Student: What surface does this minibinder cover on its target, a putative chemotaxis protein from Gammaproteobacteria?

The target is MSENSLLSALISLQDRQLLVPDNLLADVTPFGGMIVESHKERWVLGHKYWRNMRIPVVCFENLSGGSLKKHSEQACIAVFNRSTDNEQQSFWGMLIQDEPRRLTVSEQDLEMKSAQLSEAEVAAVRVNSEQASIPNLAYIEERLQSIHEVAE

The starting binder is MSRREVVRRLRRMIREIDTVDEIEEILQEIIRNSKDPDLQKEAALYLLMLYYYIRNGDREEIIEEFREKLEKLLEEFEEEVEEEEEEEE

Co-folded model of the target and the binder:
């Protein structure tokens, strides 16, 4: 990877796209087989067994102040690697509405956009004529960690 | 807190970086507090790069490489804040 560009992925949600580095995506797995749970935190939809691990599955829309509507037929679960310094953080999943799309991003490809951001977002951008936001992955992982600690 | 106070706090944070999570925090603070889209864009790209290198890189090398990048970003941010304060006169 060159210093001036980064292999990235656009993640389709119902009302927006997210932009992340591609290597944070460990897998994309079918929506089927997810175990839906009634959870105190509405943004945690339940869990799925993935590669012999029980991983939580989240709804970014619910976490960012929106509401999840009926998902698309192409919906799947993006499995994320840990993005924080905590080596004990396990993988986690996000319900997404379509397969992620890969793209290479350089500084020239990005444009900052003014937008109202939730706590789960760091920046709103336009990349190659498409709008996206960069998620606050540390926030999401901290929220997941605190839920785990309380439930135990 | 004034933007000048934010600059002073960030300078101390950069000098005292011990973890990758602190780098992320500094980048987010620059994005949040800058009014210059070019500076915000540079910080956002560095944040994406940080997320990428965490998966494959040595923590101490990441901190050393990013300290220099953050110091350069902070100089640009400080110039932005100084220019704005002069215009208020």
């Amino acid at each position: 990877m060159s210093e001036n560009s980064l292999l990235s992925a656009l993640i389709s949600l119902q009302d927006r796209q997210l932009l992340v580095p591609d290597n944070l995506l460990a897998d994309v797995t079918p929506f089927g087989g997810m175990i839906v749970e009634s959870h105190k935190e509405r943004w945690v939809l339940g869990h799925k067994y993935w590669r012999n691990m029980r991983i939580p599955v989240v709804c970014f829309e619910n976490l960012s102040g929106g509401s999840l509507k009926k998902h698309s037929e192409q919906a799947c679960i993006a499995v994320f690697n840990r993005s924080t310094d905590n080596e004990q953080q396990s993988f986690w999943g996000m319900l997404i509405q379509d397969e992620p799309r890969r793209l290479t991003v350089s500084e020239q490809d990005l444009e900052m956009k003014s937008a109202q951001l939730s706590e789960a977002e760091v920046a709103a951008v336009r990349v190659n004529s498409e709008q996206a936001s960069i998620p606050n992955l540390a926030y999401i992982e901290e929220r997941l960690q605190s839920i785990h600690e309380v439930a135990e | 807190m004034s933007r000048r106070e934010v600059v002073r706090r960030l300078r101390r944070m950069i000098r005292e970086i011990d973890t990758v999570d602190e780098i992320e925090e500094i980048l987010q603070e620059i994005i949040r507090n800058s009014k210059d889209p070019d500076l915000q864009k540079e910080a956002a790209l560095y944040l994406l790069m940080l997320y990428y290198y965490i998966r494959n890189g040595d923590r101490e090398e990441i901190i050393e490489e990013f300290r220099e990048k953050l110091e350069k970003l902070l100089e640009e941010f400080e110039e932005e804040v100084e220019e704005e304060e002069e215009e208020e006169e």

Tutor: Its third helix lies across a largely hydrophobic patch that includes target Leu19, Pro21, Met112, Val122 and Ile134, bordered by Glu107. Its second helix reaches target Asp85 and Asn136. All structures and binding effects here are computed predictions, not measurements.

Student: Is swapping binder leucine 45 to phenylalanine expected to increase affinity?

Tutor: Yes, an increase is expected. Leu45, on the third helix, rests against target Glu107. The ring keeps that contact and adds Asn4, Ser5, Leu6, Ser106 and Leu110, probably filling space that leucine leaves open. This variant becomes the parent, the design that further swaps build on and are compared with.

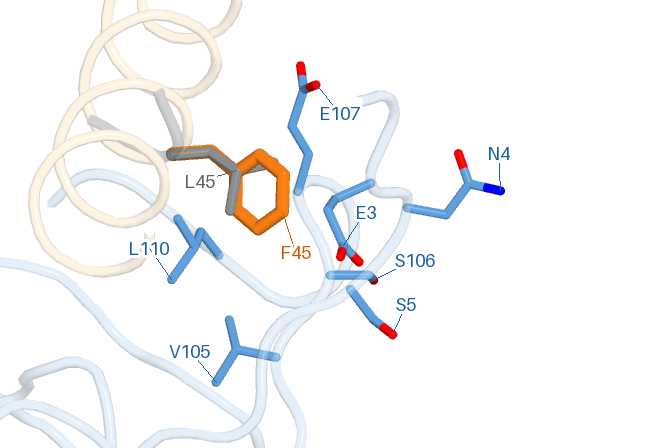
Leucine 45 (gray) to phenylalanine (orange), with target residues including Asn4, Ser5, Glu107 and Leu110 in blue. Each close-up shows one of several predicted models, with close polar atoms joined by dashes; a bond that most other predictions lack is treated as absent in the text.

Student: How does binding shift, if at all, with phenylalanine 66 to histidine?

Tutor: It is predicted to shift downward, so the parent stays. Neither side chain at this fourth-helix position steadily touches the target, yet binder Tyr51 loses its hydrogen bond to the backbone of target Leu137. Perhaps histidine disturbs the binder's own packing.

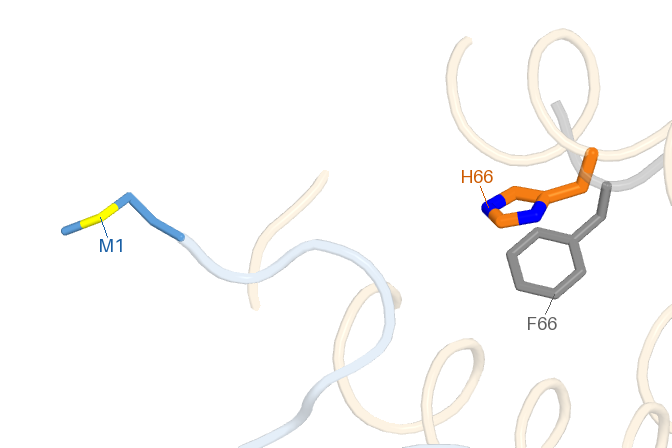
Phenylalanine 66 to histidine, with target Met1.

Student: Is glutamate 42 to methionine enhancing, neutral or detrimental?

Tutor: Neutral, as modelled, and it is not kept. Methionine still lies against target Glu107 and removes a like-charge pairing, which apparently costs little.

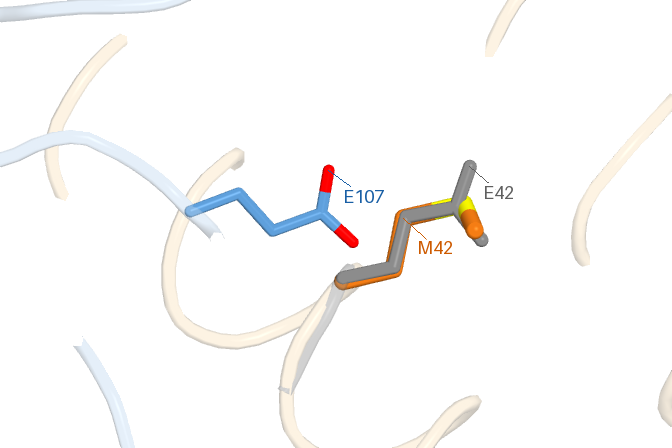
Glutamate 42 to methionine, with target Glu107.

Student: Should glutamate 61 to tyrosine raise affinity?

Tutor: No change is expected. Neither residue engages the target from this fourth-helix site, and the parent stands.

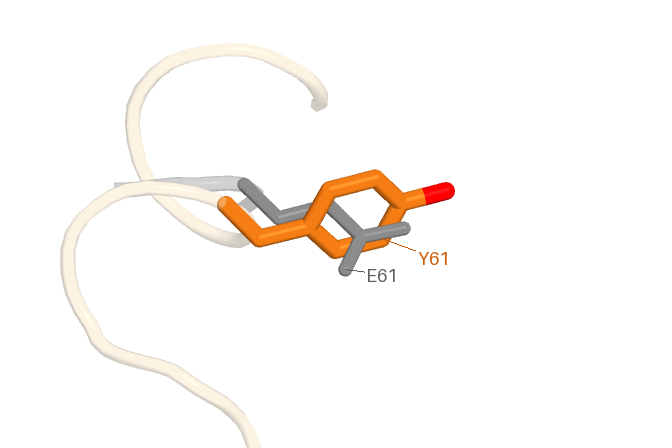
Glutamate 61 to tyrosine, with no target residue near enough to draw.

Student: How does binding move with aspartate 21 to lysine, isoleucine 31 to tryptophan, tyrosine 52 to leucine and tyrosine 53 to arginine?

Tutor: Predicted binding falls sharply, and the variant is dropped. In the parent, Asp21 hydrogen-bonds to the backbone of target Asp85, Ile31 grazes target Val122, Tyr52 covers target Leu6, Pro21 and Asn23, and Tyr53 meets target Met1. The variant cannot be placed reliably on the target, so no single swap can be blamed.

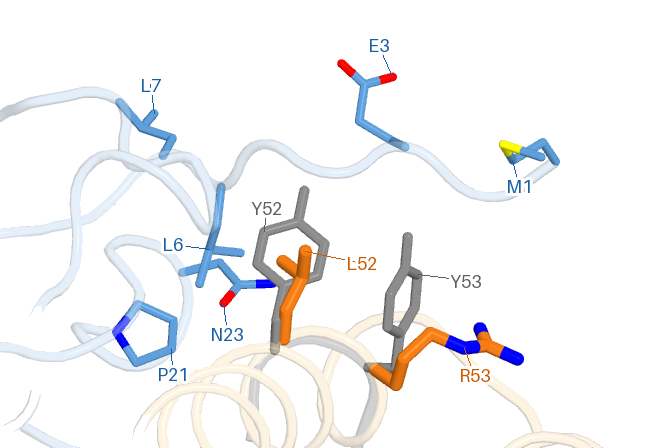
Tyrosine 52 to leucine and tyrosine 53 to arginine, with target Met1, Leu6, Pro21 and Asn23.

Student: How would you classify leucine 10 to alanine, lysine 41 to arginine, tyrosine 52 to alanine and isoleucine 54 to glutamine together?

Tutor: Enhancing, by prediction, and this becomes the parent. Arg41 keeps lysine's contacts with target Glu107, Leu110 and Met112 and adds a salt bridge to Glu107. Ala52 covers less surface but still touches target Pro21, and its backbone still bonds to target Asn23. Gln54 lets go of target Ser83, while position 10 lies outside the interface. Binder Tyr51 also gains a hydrogen bond to the backbone of target Pro135. The salt bridge is a plausible contributor, but no swap is isolated.

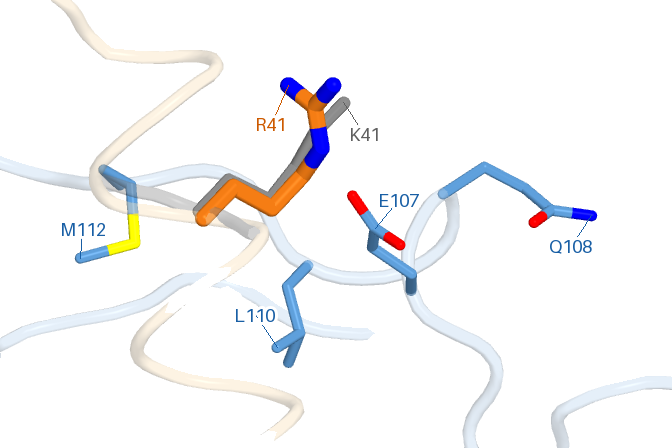
Lysine 41 to arginine, with target Glu107, Leu110 and Met112.

Student: Is glutamate 24 to histidine expected to strengthen binding?

Tutor: No, it is expected to match the parent, which stays. On the second helix, a hydrogen bond to the backbone of target Ala138 gives way to packing against that residue, seemingly an even trade.

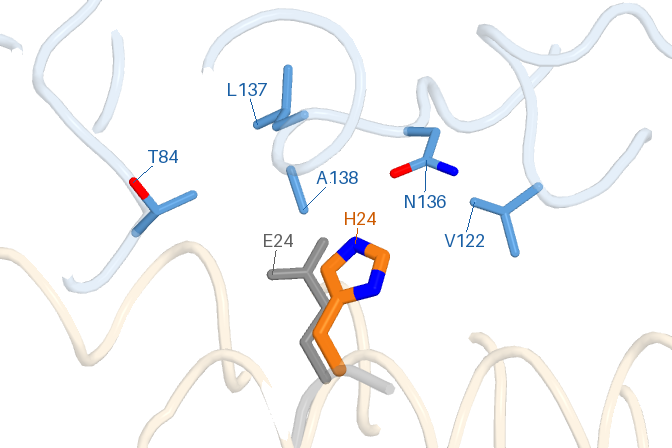
Glutamate 24 to histidine, with target Asn136, Leu137 and Ala138.

Student: Does binding shift with arginine 32 to lysine?

Tutor: No shift is predicted, so arginine remains. It only brushes target Glu121 and Asn136, so probably little is lost when lysine makes no lasting contact.

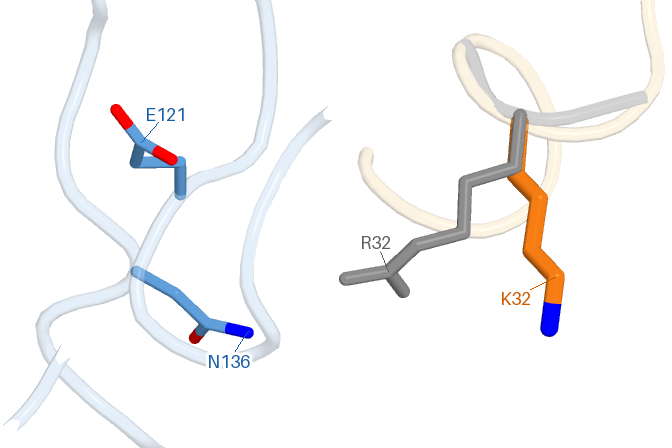
Arginine 32 to lysine, with target Glu121 and Asn136.

Student: Classify glutamate 24 to aspartate, glutamine 40 to arginine, glutamate 42 to arginine and alanine 52 to aspartate.

Tutor: Neutral in the predictions, and not carried forward. The shorter Asp24 loses the bond to target Ala138. Arg40 still meets target Met112, and Arg42 meets target Glu107 without forming a salt bridge. Asp52 keeps its backbone bond and adds contact with target Leu6.

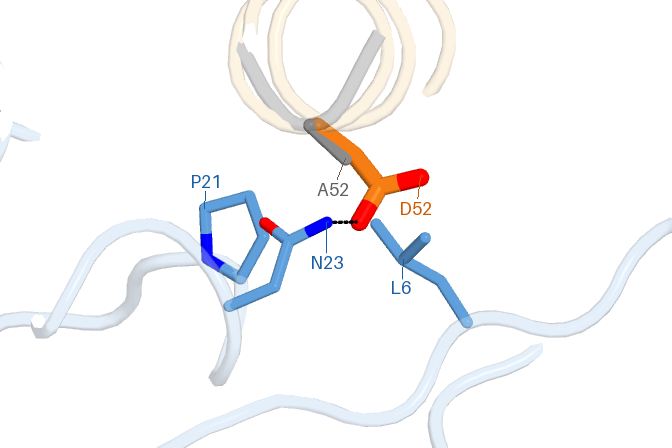
Alanine 52 to aspartate, with target Leu6, Pro21 and Asn23.

Student: Should affinity rise with threonine 19 to serine, glutamate 24 to histidine, glutamine 28 to lysine and glutamine 54 to arginine?

Tutor: No change is expected, and the parent holds. Arg54 reaches target Ser83 and forms a salt bridge with target Glu141. His24 trades its hydrogen bond to target Ala138 for one to Asn136, while Lys28 loses its own bond to Asn136. Ser19 gives up a faint touch on target Asp85. Gains and losses may cancel.

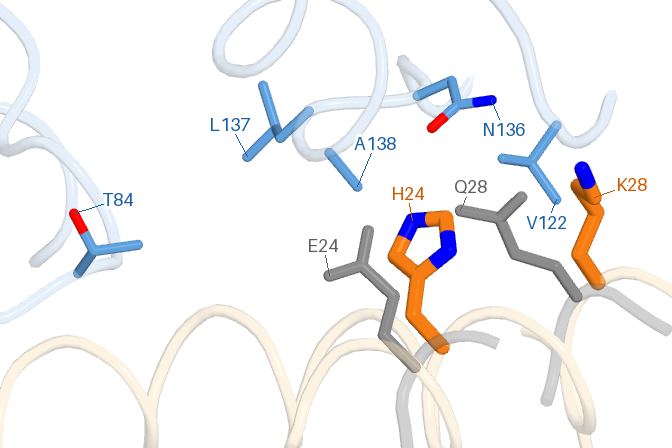
Glutamate 24 to histidine and glutamine 28 to lysine, with target Val122, Asn136 and Ala138.

Student: How does binding respond to glutamine 40 to methionine, leucine 47 to phenylalanine, leucine 48 to phenylalanine and asparagine 56 to histidine?

Tutor: Computed binding goes down, so these are set aside. Leu48 sits on target Leu19 and Ile134, whereas Phe48 also reaches Leu6, Ser8, Val20 and Pro21, possibly crowding that patch. Phe47 adds target Ile134, Met40 stays on target Met112, and His56 skims target Asn23. Binder Asp21 exchanges its hydrogen bonds with target Asp85 for a salt bridge to Arg82. The cause is not isolated, but more contact need not mean a better fit.

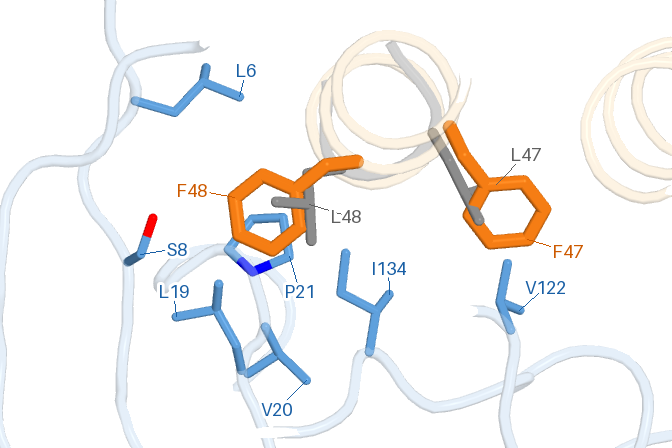
Leucines 47 and 48 to phenylalanine, with target Leu19, Pro21, Val122 and Ile134.

Student: Enhancing, neutral or detrimental: valine 20 to histidine, arginine 32 to leucine, glutamine 40 to phenylalanine and leucine 48 to valine?

Tutor: Strongly detrimental, as modelled, and discarded. His20 loses valine's backbone bond to target Asp85, and Leu32 only grazes target Val122. Phe40 spreads over target Met112, Ala123 and Val125, perhaps displacing binder Arg41 and Ala44, which both leave Met112. The shorter Val48 loses target Leu19, though it gains Leu6 and Pro21. Any of these could contribute.

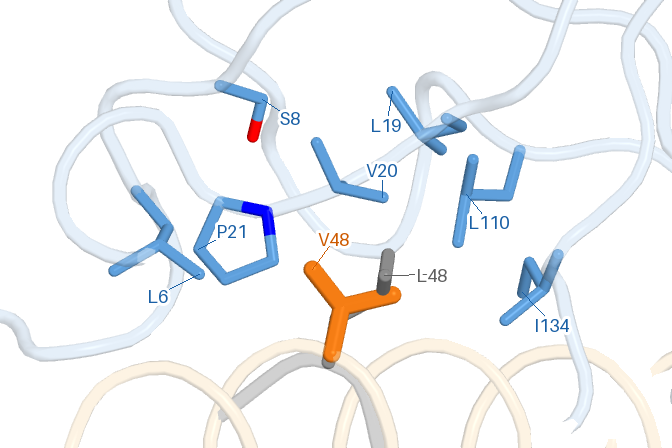
Leucine 48 to valine, with target Leu6, Leu19, Pro21 and Ile134.

Student: Is leucine 47 to phenylalanine alone expected to increase affinity?

Tutor: No, predicted affinity holds level, and leucine stays. The ring keeps target Val122 and adds Ile134, while binder Asp21 again trades contact with target Asp85 for Arg82. This swap alone therefore does not explain the decline when it accompanies Phe48.

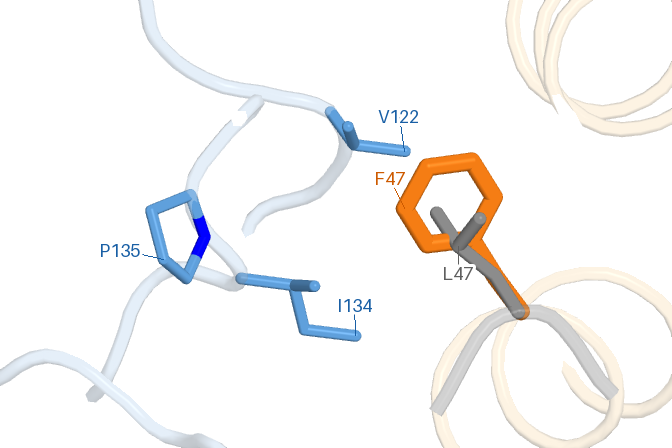
Leucine 47 to phenylalanine, with target Val122, Ile134 and Pro135.

Student: What shift, if any, comes with glutamine 40 to valine, leucine 48 to methionine, tyrosine 51 to glutamine and arginine 55 to histidine?

Tutor: None is predicted, so the parent continues. Val40 stays on target Met112, and flexible Met48 preserves contact with target Leu19 and Ile134. Gln51 keeps tyrosine's packing and its bond to target Pro135, but not the bond to Leu137. His55 adds hydrogen bonds to target Thr84 and Asp85, which may compensate.

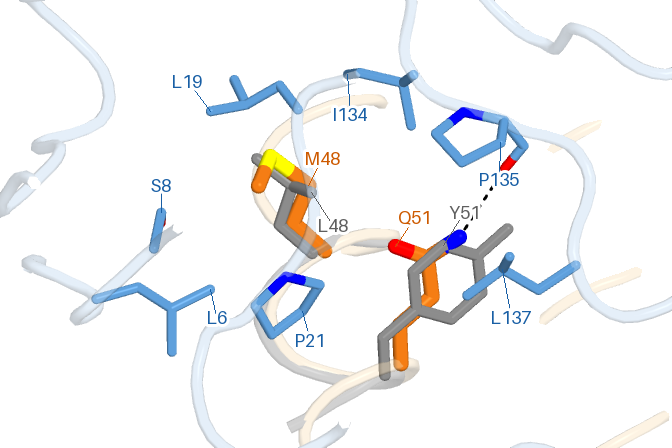
Tyrosine 51 to glutamine and leucine 48 to methionine, with target Leu19, Ile134, Pro135 and Leu137.

Student: How do you class methionine 13 to leucine, threonine 19 to serine, glutamate 24 to histidine and glutamine 54 to isoleucine?

Tutor: Neutral by prediction, and not adopted. Ile54 regains target Ser83 and His24 leans on target Ala138, but binder Asp21 loses its hold on target Asp85. Positions 13 and 19 make little or no target contact either way.

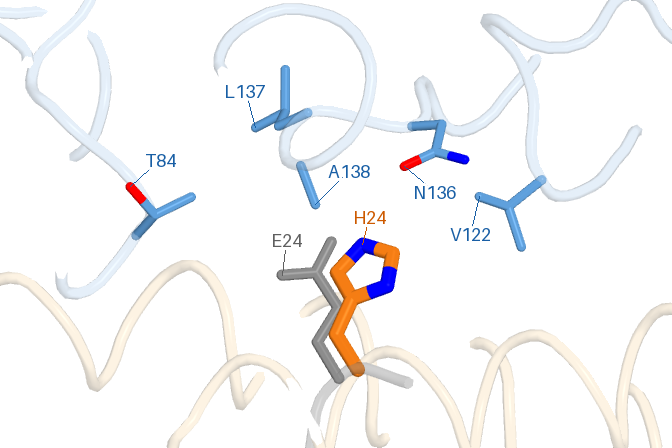
Glutamate 24 to histidine, with target Thr84, Asn136 and Ala138.

Student: Which design comes out best?

Tutor: The parent carrying Ala10, Arg41, Phe45, Ala52 and Gln54. It is predicted to bind far better than the starting design, with a confidently modelled interface.

Its sequence is MSRREVVRRARRMIREIDTVDEIEEILQEIIRNSKDPDLQREAAFYLLMLYAYQRNGDREEIIEEFREKLEKLLEEFEEEVEEEEEEEE

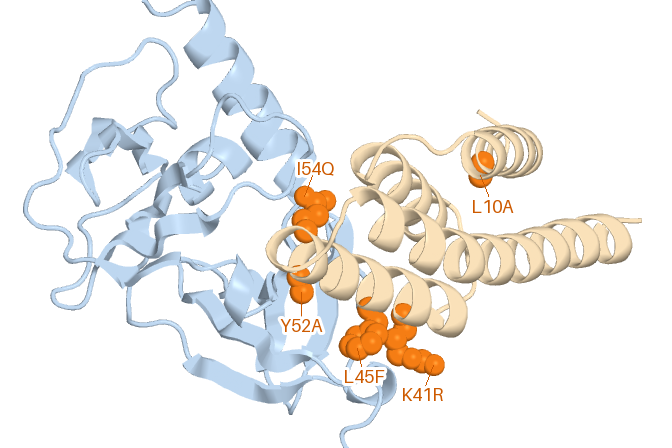
The final complex, with the target pale blue, the binder pale orange and the changed side chains as orange spheres.

Student: So what does this target want from a binder?

Tutor: The predictions favor a largely hydrophobic face on the third helix. The clearest preference is an aromatic ring at binder position 45, against target Leu6, Glu107 and Leu110. Arg41 pairs with target Glu107, though its benefit appears only alongside other swaps. Position 47 accepts leucine or phenylalanine over target Val122, and position 48 accepts leucine or methionine over target Leu19 and Ile134. Position 51 suits a side chain that both packs and hydrogen-bonds to the target backbone, while position 52 can be small because it bonds through its own backbone. On the second helix, Val20, Asp21, Glu24 and Gln28 supply hydrogen bonds, several of them exchangeable.

The predictions argue against histidine at binder position 66 and, less certainly, against phenylalanine or valine at 48, both seen only in combinations. They show no gain from removing the negative charge at binder position 42.